Designing a minibinder against a Helicobacter CheX-like protein

A phenylalanine on one of the target's helices marks this binding site, which also takes in a second helix and a stretch of loop. The target is a chemotaxis phosphatase CheX-like domain-containing protein from Helicobacter. Every structure and binding outcome here is computed, not measured.

Target sequence: MEVIKESFFEVIKDSISVKPEESIIPLKKGYLTSIEMIGRETNVLLVFNKPFLKTMCLNFLGDENPSDDALEDMARELANLTVGHAKVIAQERKINFNISTPEFLGIRVIKDYDQGIHFRLKGSGHCSIFLRSSK

Starting binder, 64 residues in three helices: MSLREAYRELRRAIRRARRTGSERDIEAYVRALEAYVARLRERGIRPDPGYYAREIAKLRRARQ

Predicted starting complex, target first:
């Protein structure tokens, strides 16, 4: 979790001018993307609400009115960047794992997880990253 | 070219390559991807290359 948290913070900081704030309130429903940490038997579940993704689309694309497809693409890309970068950080700390391709699962509710970290942006954007055992 | 501009061009290139299926447009997507990854590397961010490689392979299989 710590490596993923560091990665997410770096990705968002470099992508927008506003720092995300850590939150204690989990976002359990939203745009869900899943990435498996192969060899760790763990799924990384990234949940974003629509305002979070709109903010990212504005900053990455200059798109003030993104389509649903653009929001889904952004969710997949944020997952890809976050977990992919976390893999690099982990390797520097002698921790190796492979990752799957991000899979967008739709707008879903998370029921079970082992750990979670939560973030919010200025405004109403929220994000949560959960770890869930694939066993 | 900024990271924002590189990502914007990447999204435009893949949409065009998916629509046309032409080798010219697929190659444009590959070039846009290389530019985007270079901008990410400048910031110390290294995405998973497997995702992009799979997308390219899908485009080329559909062309055949």
């Amino acid at each position: 979790m710590e490596v993923i948290k560091e990665s997410f913070f770096e990705v968002i900081k470099d992508s927008i001018s506003v720092k995300p704030e850590e939150s204690i309130i989990p976002l359990k429903k939203g745009y869900l993307t899943s990435i498996e940490m192969i060899g760790r038997e763990t799924n990384v579940l990234l949940v974003f609400n629509k305002p979070f993704l709109k903010t990212m689309c504005l900053n990455f694309l200059g798109d003030e009115n993104p389509s649903d497809d653009a929001l889904e693409d952004m969710a997949r890309e944020l997952a890809n960047l976050t977990v992919g970068h976390a893999k690099v950080i982990a390797q520097e700390r002698k921790i190796n794992f492979n990752i799957s391709t991000p899979e967008f699962l739709g707008i879903r509710v998370i029921k079970d997880y082992d750990q979670g970290i939560h973030f919010r942006l200025k405004g109403s954007g929220h994000c949560s990253i959960f770890l869930r055992s694939s066993k | 070219m900024s990271l924002r501009e590189a990502y914007r061009e990447l999204r435009r290139a893949i949409r065009r390559a998916r629509r046309t299926g032409s080798e010219r447009d697929i190659e444009a997507y590959v070039r846009a991807l290389e530019a985007y990854v270079a901008r990410l590397r400048e910031r110390g961010i290294r995405p998973d290359p497997g995702y992009y490689a799979r997308e390219i392979a899908k485009l080329r299989r559909a062309r055949q």

Each trial makes changes to the baseline, the best binder so far.

Trial 1. If you tried Arg46 to Asp, Pro47 to Ala and Tyr51 to Asn, what outcome would you anticipate?

Result: A predicted improvement, and all three changes are kept. In the binder's loop, Arg46 rests on target Val88, whereas Asp46 forms a salt bridge with target Lys87 and a backbone hydrogen bond with target Gly84. Position 47 shifts from target Leu81 to Asn80. In helix 3, Asn51 trades tyrosine's broader packing for a hydrogen bond to the backbone of target Pro102. Better charge matching may help, but this trial cannot divide the credit.

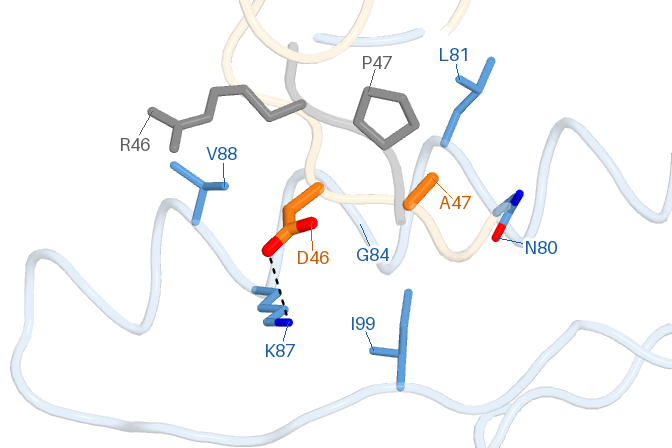
Arg46 to Asp and Pro47 to Ala, with old side chains gray, new ones orange, and target residues including Asn80, Gly84 and Lys87 blue. Dashes in these pictures mark polar contacts in a single prediction; the description keeps to bonds found in a majority of the models.

Trial 2. Gain, loss or no change from Leu3 to Ala, Asp46 to Arg and Asp48 to Asn?

Result: A large predicted loss. The variant cannot be placed reliably, so its contacts are unknown. Plausibly, alanine covers target Phe60 less well than leucine, and arginine is repelled by target Lys87.

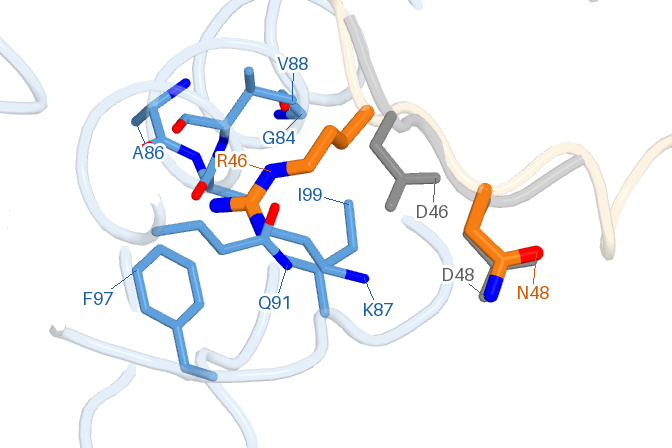
Asp46 to Arg and Asp48 to Asn, overlaid on the baseline pose near target Lys87 and Ile99.

Trial 3. Is the Asn51 to Tyr variant a weaker or stronger partner for the target?

Result: Weaker, by prediction. This reversal isolates position 51 and favors asparagine in the current baseline, perhaps for its hydrogen bond to target Pro102. No dependable pose is available to check that.

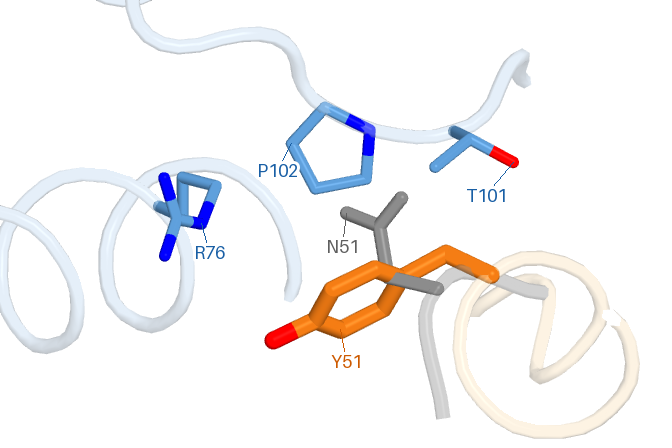
Asn51 to Tyr beside target Arg76, Thr101 and Pro102.

Trial 4. Would you call Tyr7 to Glu with Asp46 to Pro a gain or a loss?

Result: A large computed loss, with the binder's placement uncertain. Tyr7, in helix 1, lies against target Phe60, Leu61 and Glu77. Glutamate would replace that aromatic packing with a charge near another acid, while proline cannot form the salt bridge to target Lys87.

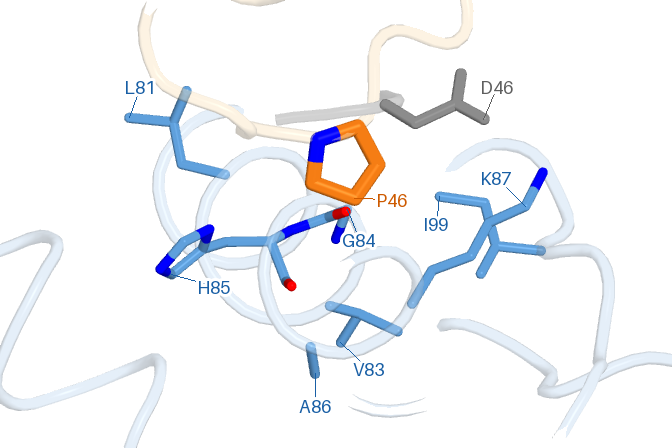
Asp46 to Pro, overlaid on the baseline pose near target Gly84 and Lys87.

Trial 5. What would you anticipate from Val37 to Phe?

Result: A predicted improvement, and Phe37 joins the baseline. In helix 2, valine makes no lasting target contact, and the larger ring only grazes target Asn80. So faint a contact does not explain the gain.

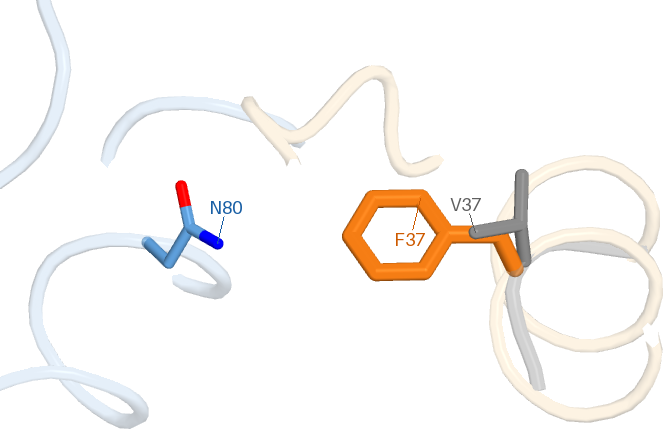
Val37 to Phe near target Asn80.

Trial 6. Gain, loss or no change from Gly50 to His?

Result: A large predicted loss. Gly50, early in helix 3, just brushes target Thr101. Histidine packs against it, but binder Arg43 loses its hydrogen bond to target Ser15, and binder Asp48 its packing on target Ser100. The added bulk may nudge the binder out of position.

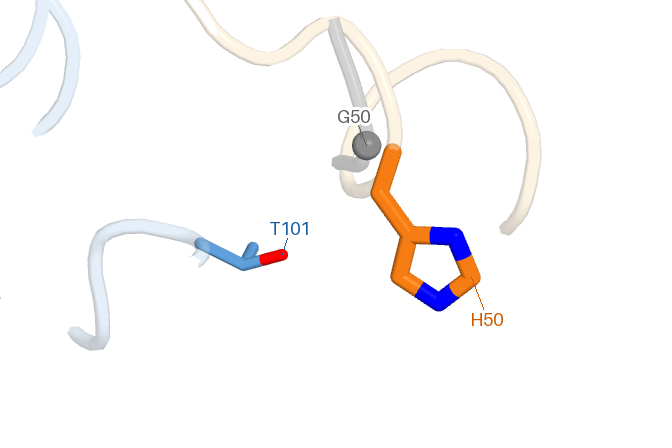
Gly50 to His beside target Thr101.

Trial 7. Does Ile45 to Met make a weaker or stronger partner?

Result: Much weaker, as modelled, and without a reliable pose. The binder's loop seats Ile45 against target Leu81, Gly84 and His85. Methionine is also hydrophobic, so isoleucine's compact, branched shape probably matters.

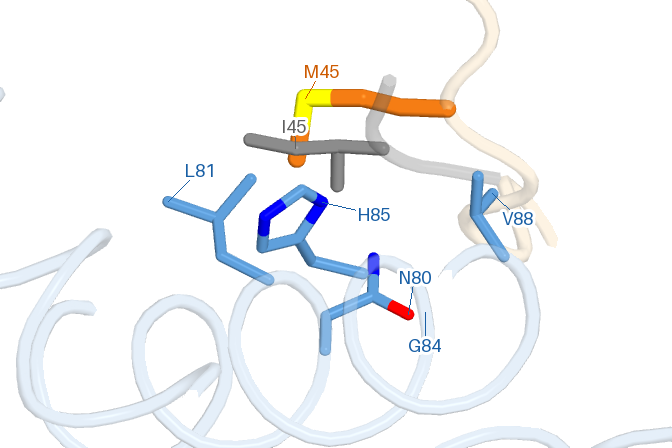
Ile45 to Met among target Leu81, Gly84 and His85.

Trial 8. In your view, are Arg18 to Glu, Ala47 to Pro and Arg54 to Glu together a gain or a loss?

Result: A large predicted loss, with no trustworthy placement. Binder Arg18 pairs with target Asp73, which glutamate would likely repel. Binder Ala47 rests on target Asn80, and binder Arg54 skims target Thr101, so those changes may also contribute.

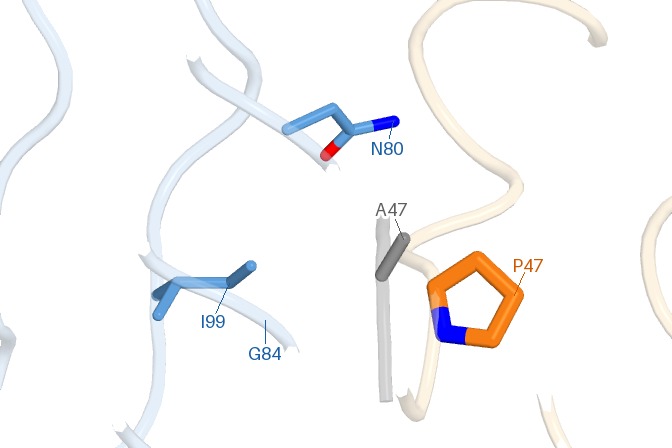
Ala47 to Pro, overlaid on the baseline pose near target Asn80, Gly84 and Ile99.

Trial 9. If you tried Asp48 to Asn and Pro49 to Ile, what would you expect?

Result: A computed improvement, and both changes carry forward. Asn48 keeps the binder's backbone hydrogen bond to target Asn80 and exchanges a bond to target Thr101 for bonds to the backbone of target Ile99 and Ser100. Its amide can donate hydrogen bonds, unlike charged aspartate, which may suit this target loop. Neither residue at binder position 49 steadily touches the target, though an indirect effect is possible.

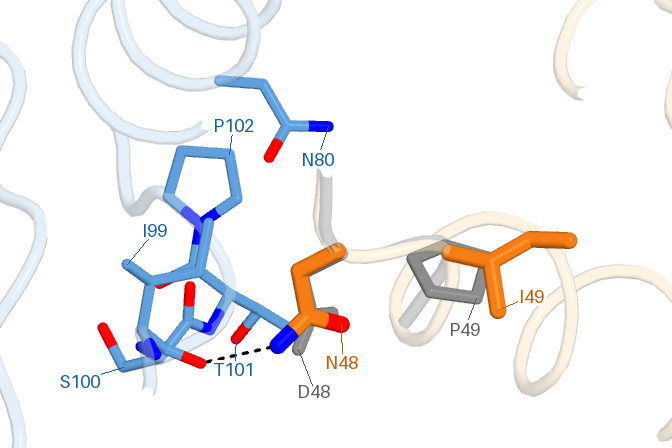
Asp48 to Asn and Pro49 to Ile near target Asn80, Ile99, Ser100 and Thr101.

Trial 10. Gain, loss or no change from Gly50 to Glu?

Result: A predicted loss. Like histidine, glutamate presses on target Thr101 where glycine hardly reaches it. Two unlike side chains both do worse, suggesting that glycine's small size or backbone freedom is useful here.

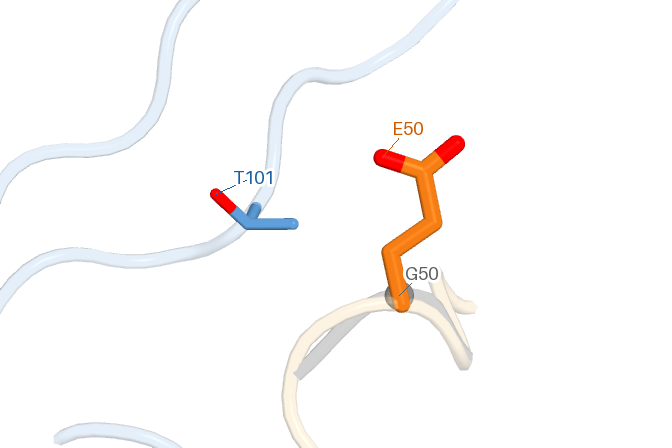
Gly50 to Glu beside target Thr101.

Trial 11. Is the variant with Asp46 to Pro alone a weaker or stronger partner?

Result: Far weaker, by prediction. Proline still touches target Lys87, but has neither a charge for the salt bridge nor a backbone NH, and the hydrogen bond to target Gly84 disappears. Binder Leu3 also leaves target Phe60. New contacts, including a backbone bond to target Asn80, apparently do not compensate.

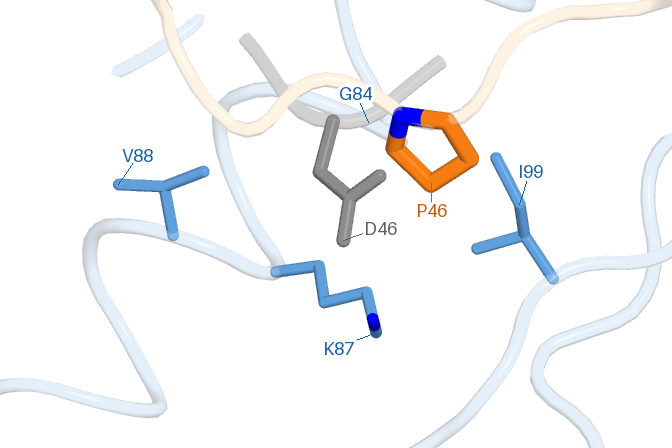
Asp46 to Pro near target Gly84, Lys87 and Ile99.

Trial 12. Would you judge Arg8 to Asn a gain or a loss?

Result: A modelled loss. From helix 1, Arg8 hydrogen-bonds to the backbone of target Phe60 and Leu61. Asparagine keeps only the packing on that leucine, probably being too short for the bonds. Binder Arg4 and Arg43 also lose bonds to the target backbone.

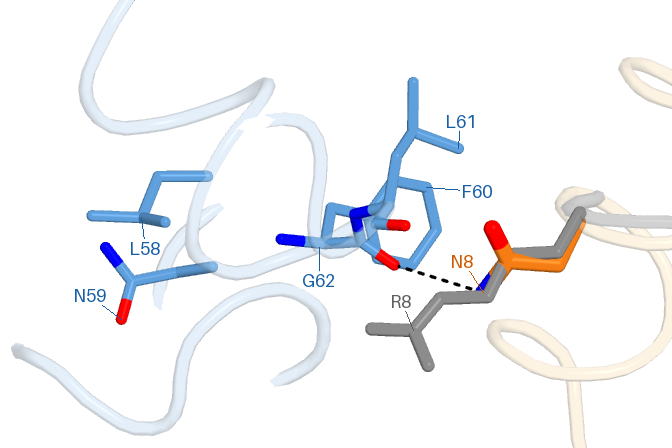
Arg8 to Asn beside target Phe60 and Leu61.

Trial 13. What outcome would you anticipate for Leu40 to Phe?

Result: A steep predicted decline, leaving the pose unresolved. Leu40, in helix 2, meets target Leu81 in a hydrophobic contact that may have no room for a rigid ring.

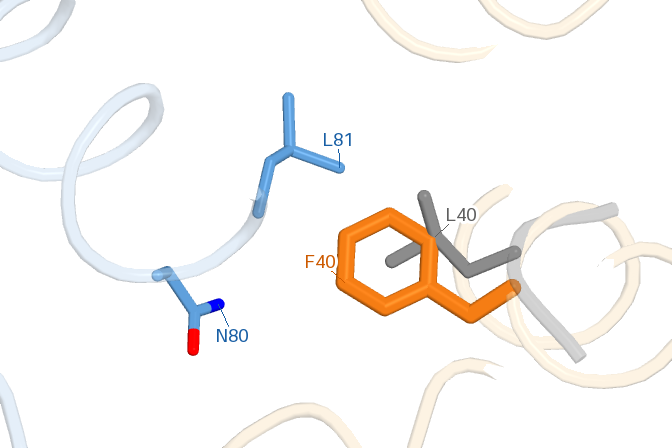
Leu40 to Phe near target Asn80 and Leu81.

Trial 14. Gain, loss or no change from Ile45 to Gln?

Result: A large computed loss. Glutamine keeps isoleucine's contact with target His85 but not with target Leu81 or Gly84, and binder Gly44 and Asp46 lose their backbone hydrogen bonds. Taken with methionine, this suggests that isoleucine's shape holds the loop in place.

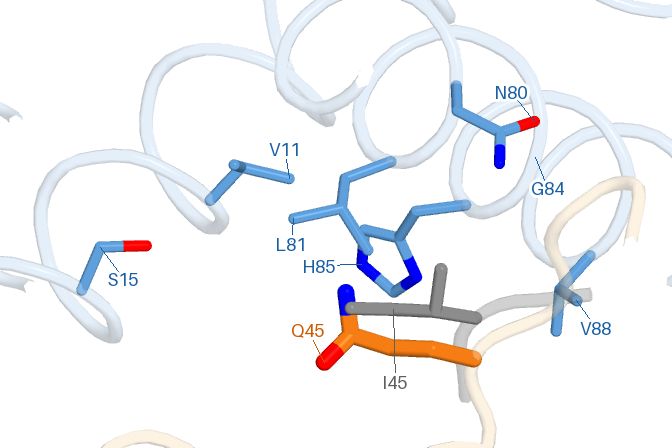
Ile45 to Gln among target Leu81, Gly84 and His85.

Trial 15. Is the Tyr36 to His variant a weaker or stronger partner?

Result: Stronger, by prediction, and it becomes the baseline. In helix 2, histidine keeps tyrosine's hydrogen bond to target Glu77 without the packing. Binder Arg18 and Arg43 gain salt bridges to target Asp73 and Asp14 respectively, while some bonds to the target backbone shift or vanish. The smaller ring may let the helices settle differently.

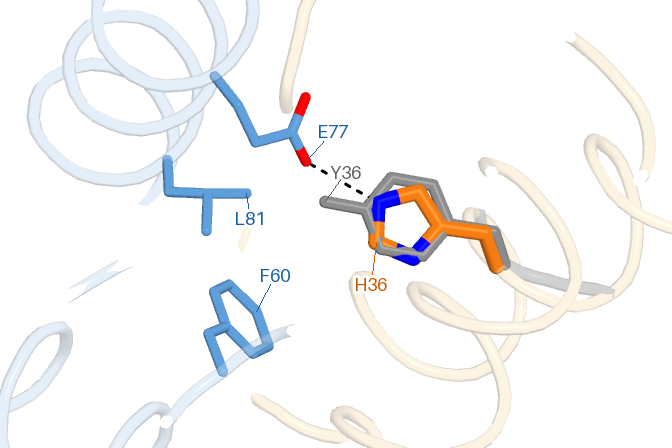
Tyr36 to His near target Phe60, Glu77 and Leu81.

Trial 16. Would you call Arg4 to Leu, Arg8 to Met and Asn48 to Thr a gain or a loss?

Result: A large predicted loss, with no convincing pose. Nonpolar side chains cannot replace the arginines' hydrogen bonds to target Ser15, Ser17 and Phe60, and threonine may not reach the backbone of target Ile99 and Ser100. Their separate effects are unknown.

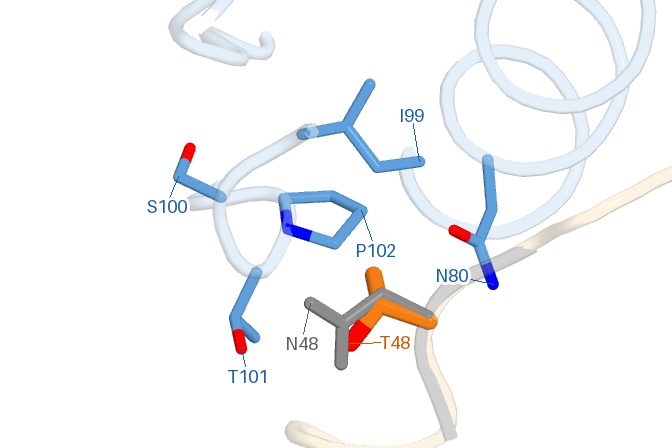
Asn48 to Thr near target Asn80, Ile99 and Ser100.

Trial 17. If you tried Arg8 to Thr, Gly44 to Thr and Asp46 to Trp, what would you anticipate?

Result: A steep computed decline, and again the placement is uncertain. The original residues hydrogen-bond to target Phe60, His85 and Gly84 respectively. Shorter reach at binder position 8, a stiffer loop at 44 and the missing charge at 46 could each contribute.

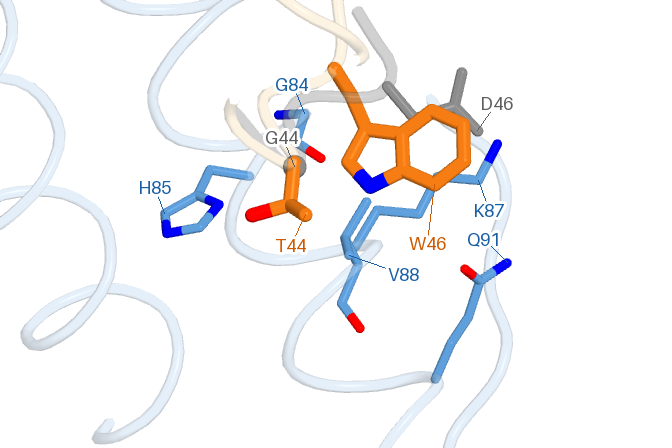
Asp46 to Trp and Gly44 to Thr, overlaid on the baseline pose near target Gly84, His85 and Lys87.

The best design comes from trial 15 and carries His36, Phe37, Asp46, Ala47, Asn48, Ile49 and Asn51. It is predicted to bind far better than the start, with a confidently modelled interface.

Final sequence: MSLREAYRELRRAIRRARRTGSERDIEAYVRALEAHFARLRERGIDANIGNYAREIAKLRRARQ

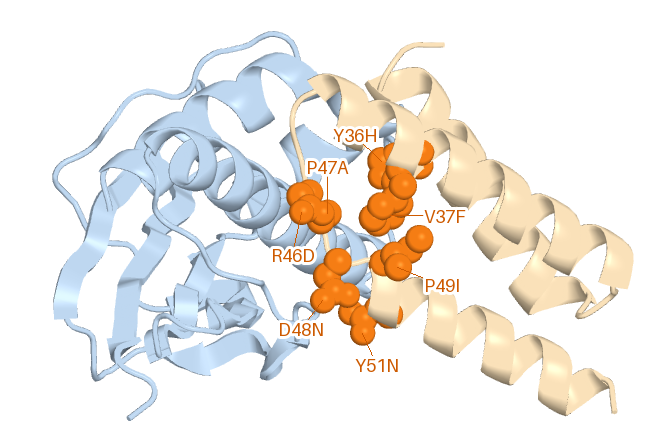
The final complex, with the target pale blue, the binder pale orange and side chains that differ from the start as orange spheres.

The predictions favor a binder loop that fits the target closely: branched, hydrophobic Ile45 against target Leu81 and His85, acidic Asp46 beside target Lys87, and the amides Asn48 and Asn51 along the target backbone from Ile99 to Pro102. In helix 1, they favor Leu3 and Tyr7 covering target Phe60, with long arginines at 4 and 8 for hydrogen bonds and at 11 and 18 for target Asp73, although only position 8 is tested alone. In helix 2, they prefer histidine at 36 facing target Glu77, phenylalanine at 37, and leucine at 40 against target Leu81.

They disfavor proline at binder position 46, methionine or glutamine at 45, a shorter side chain at 8, and added bulk at 40, 50 or 51, even where that bulk makes more contact with the target.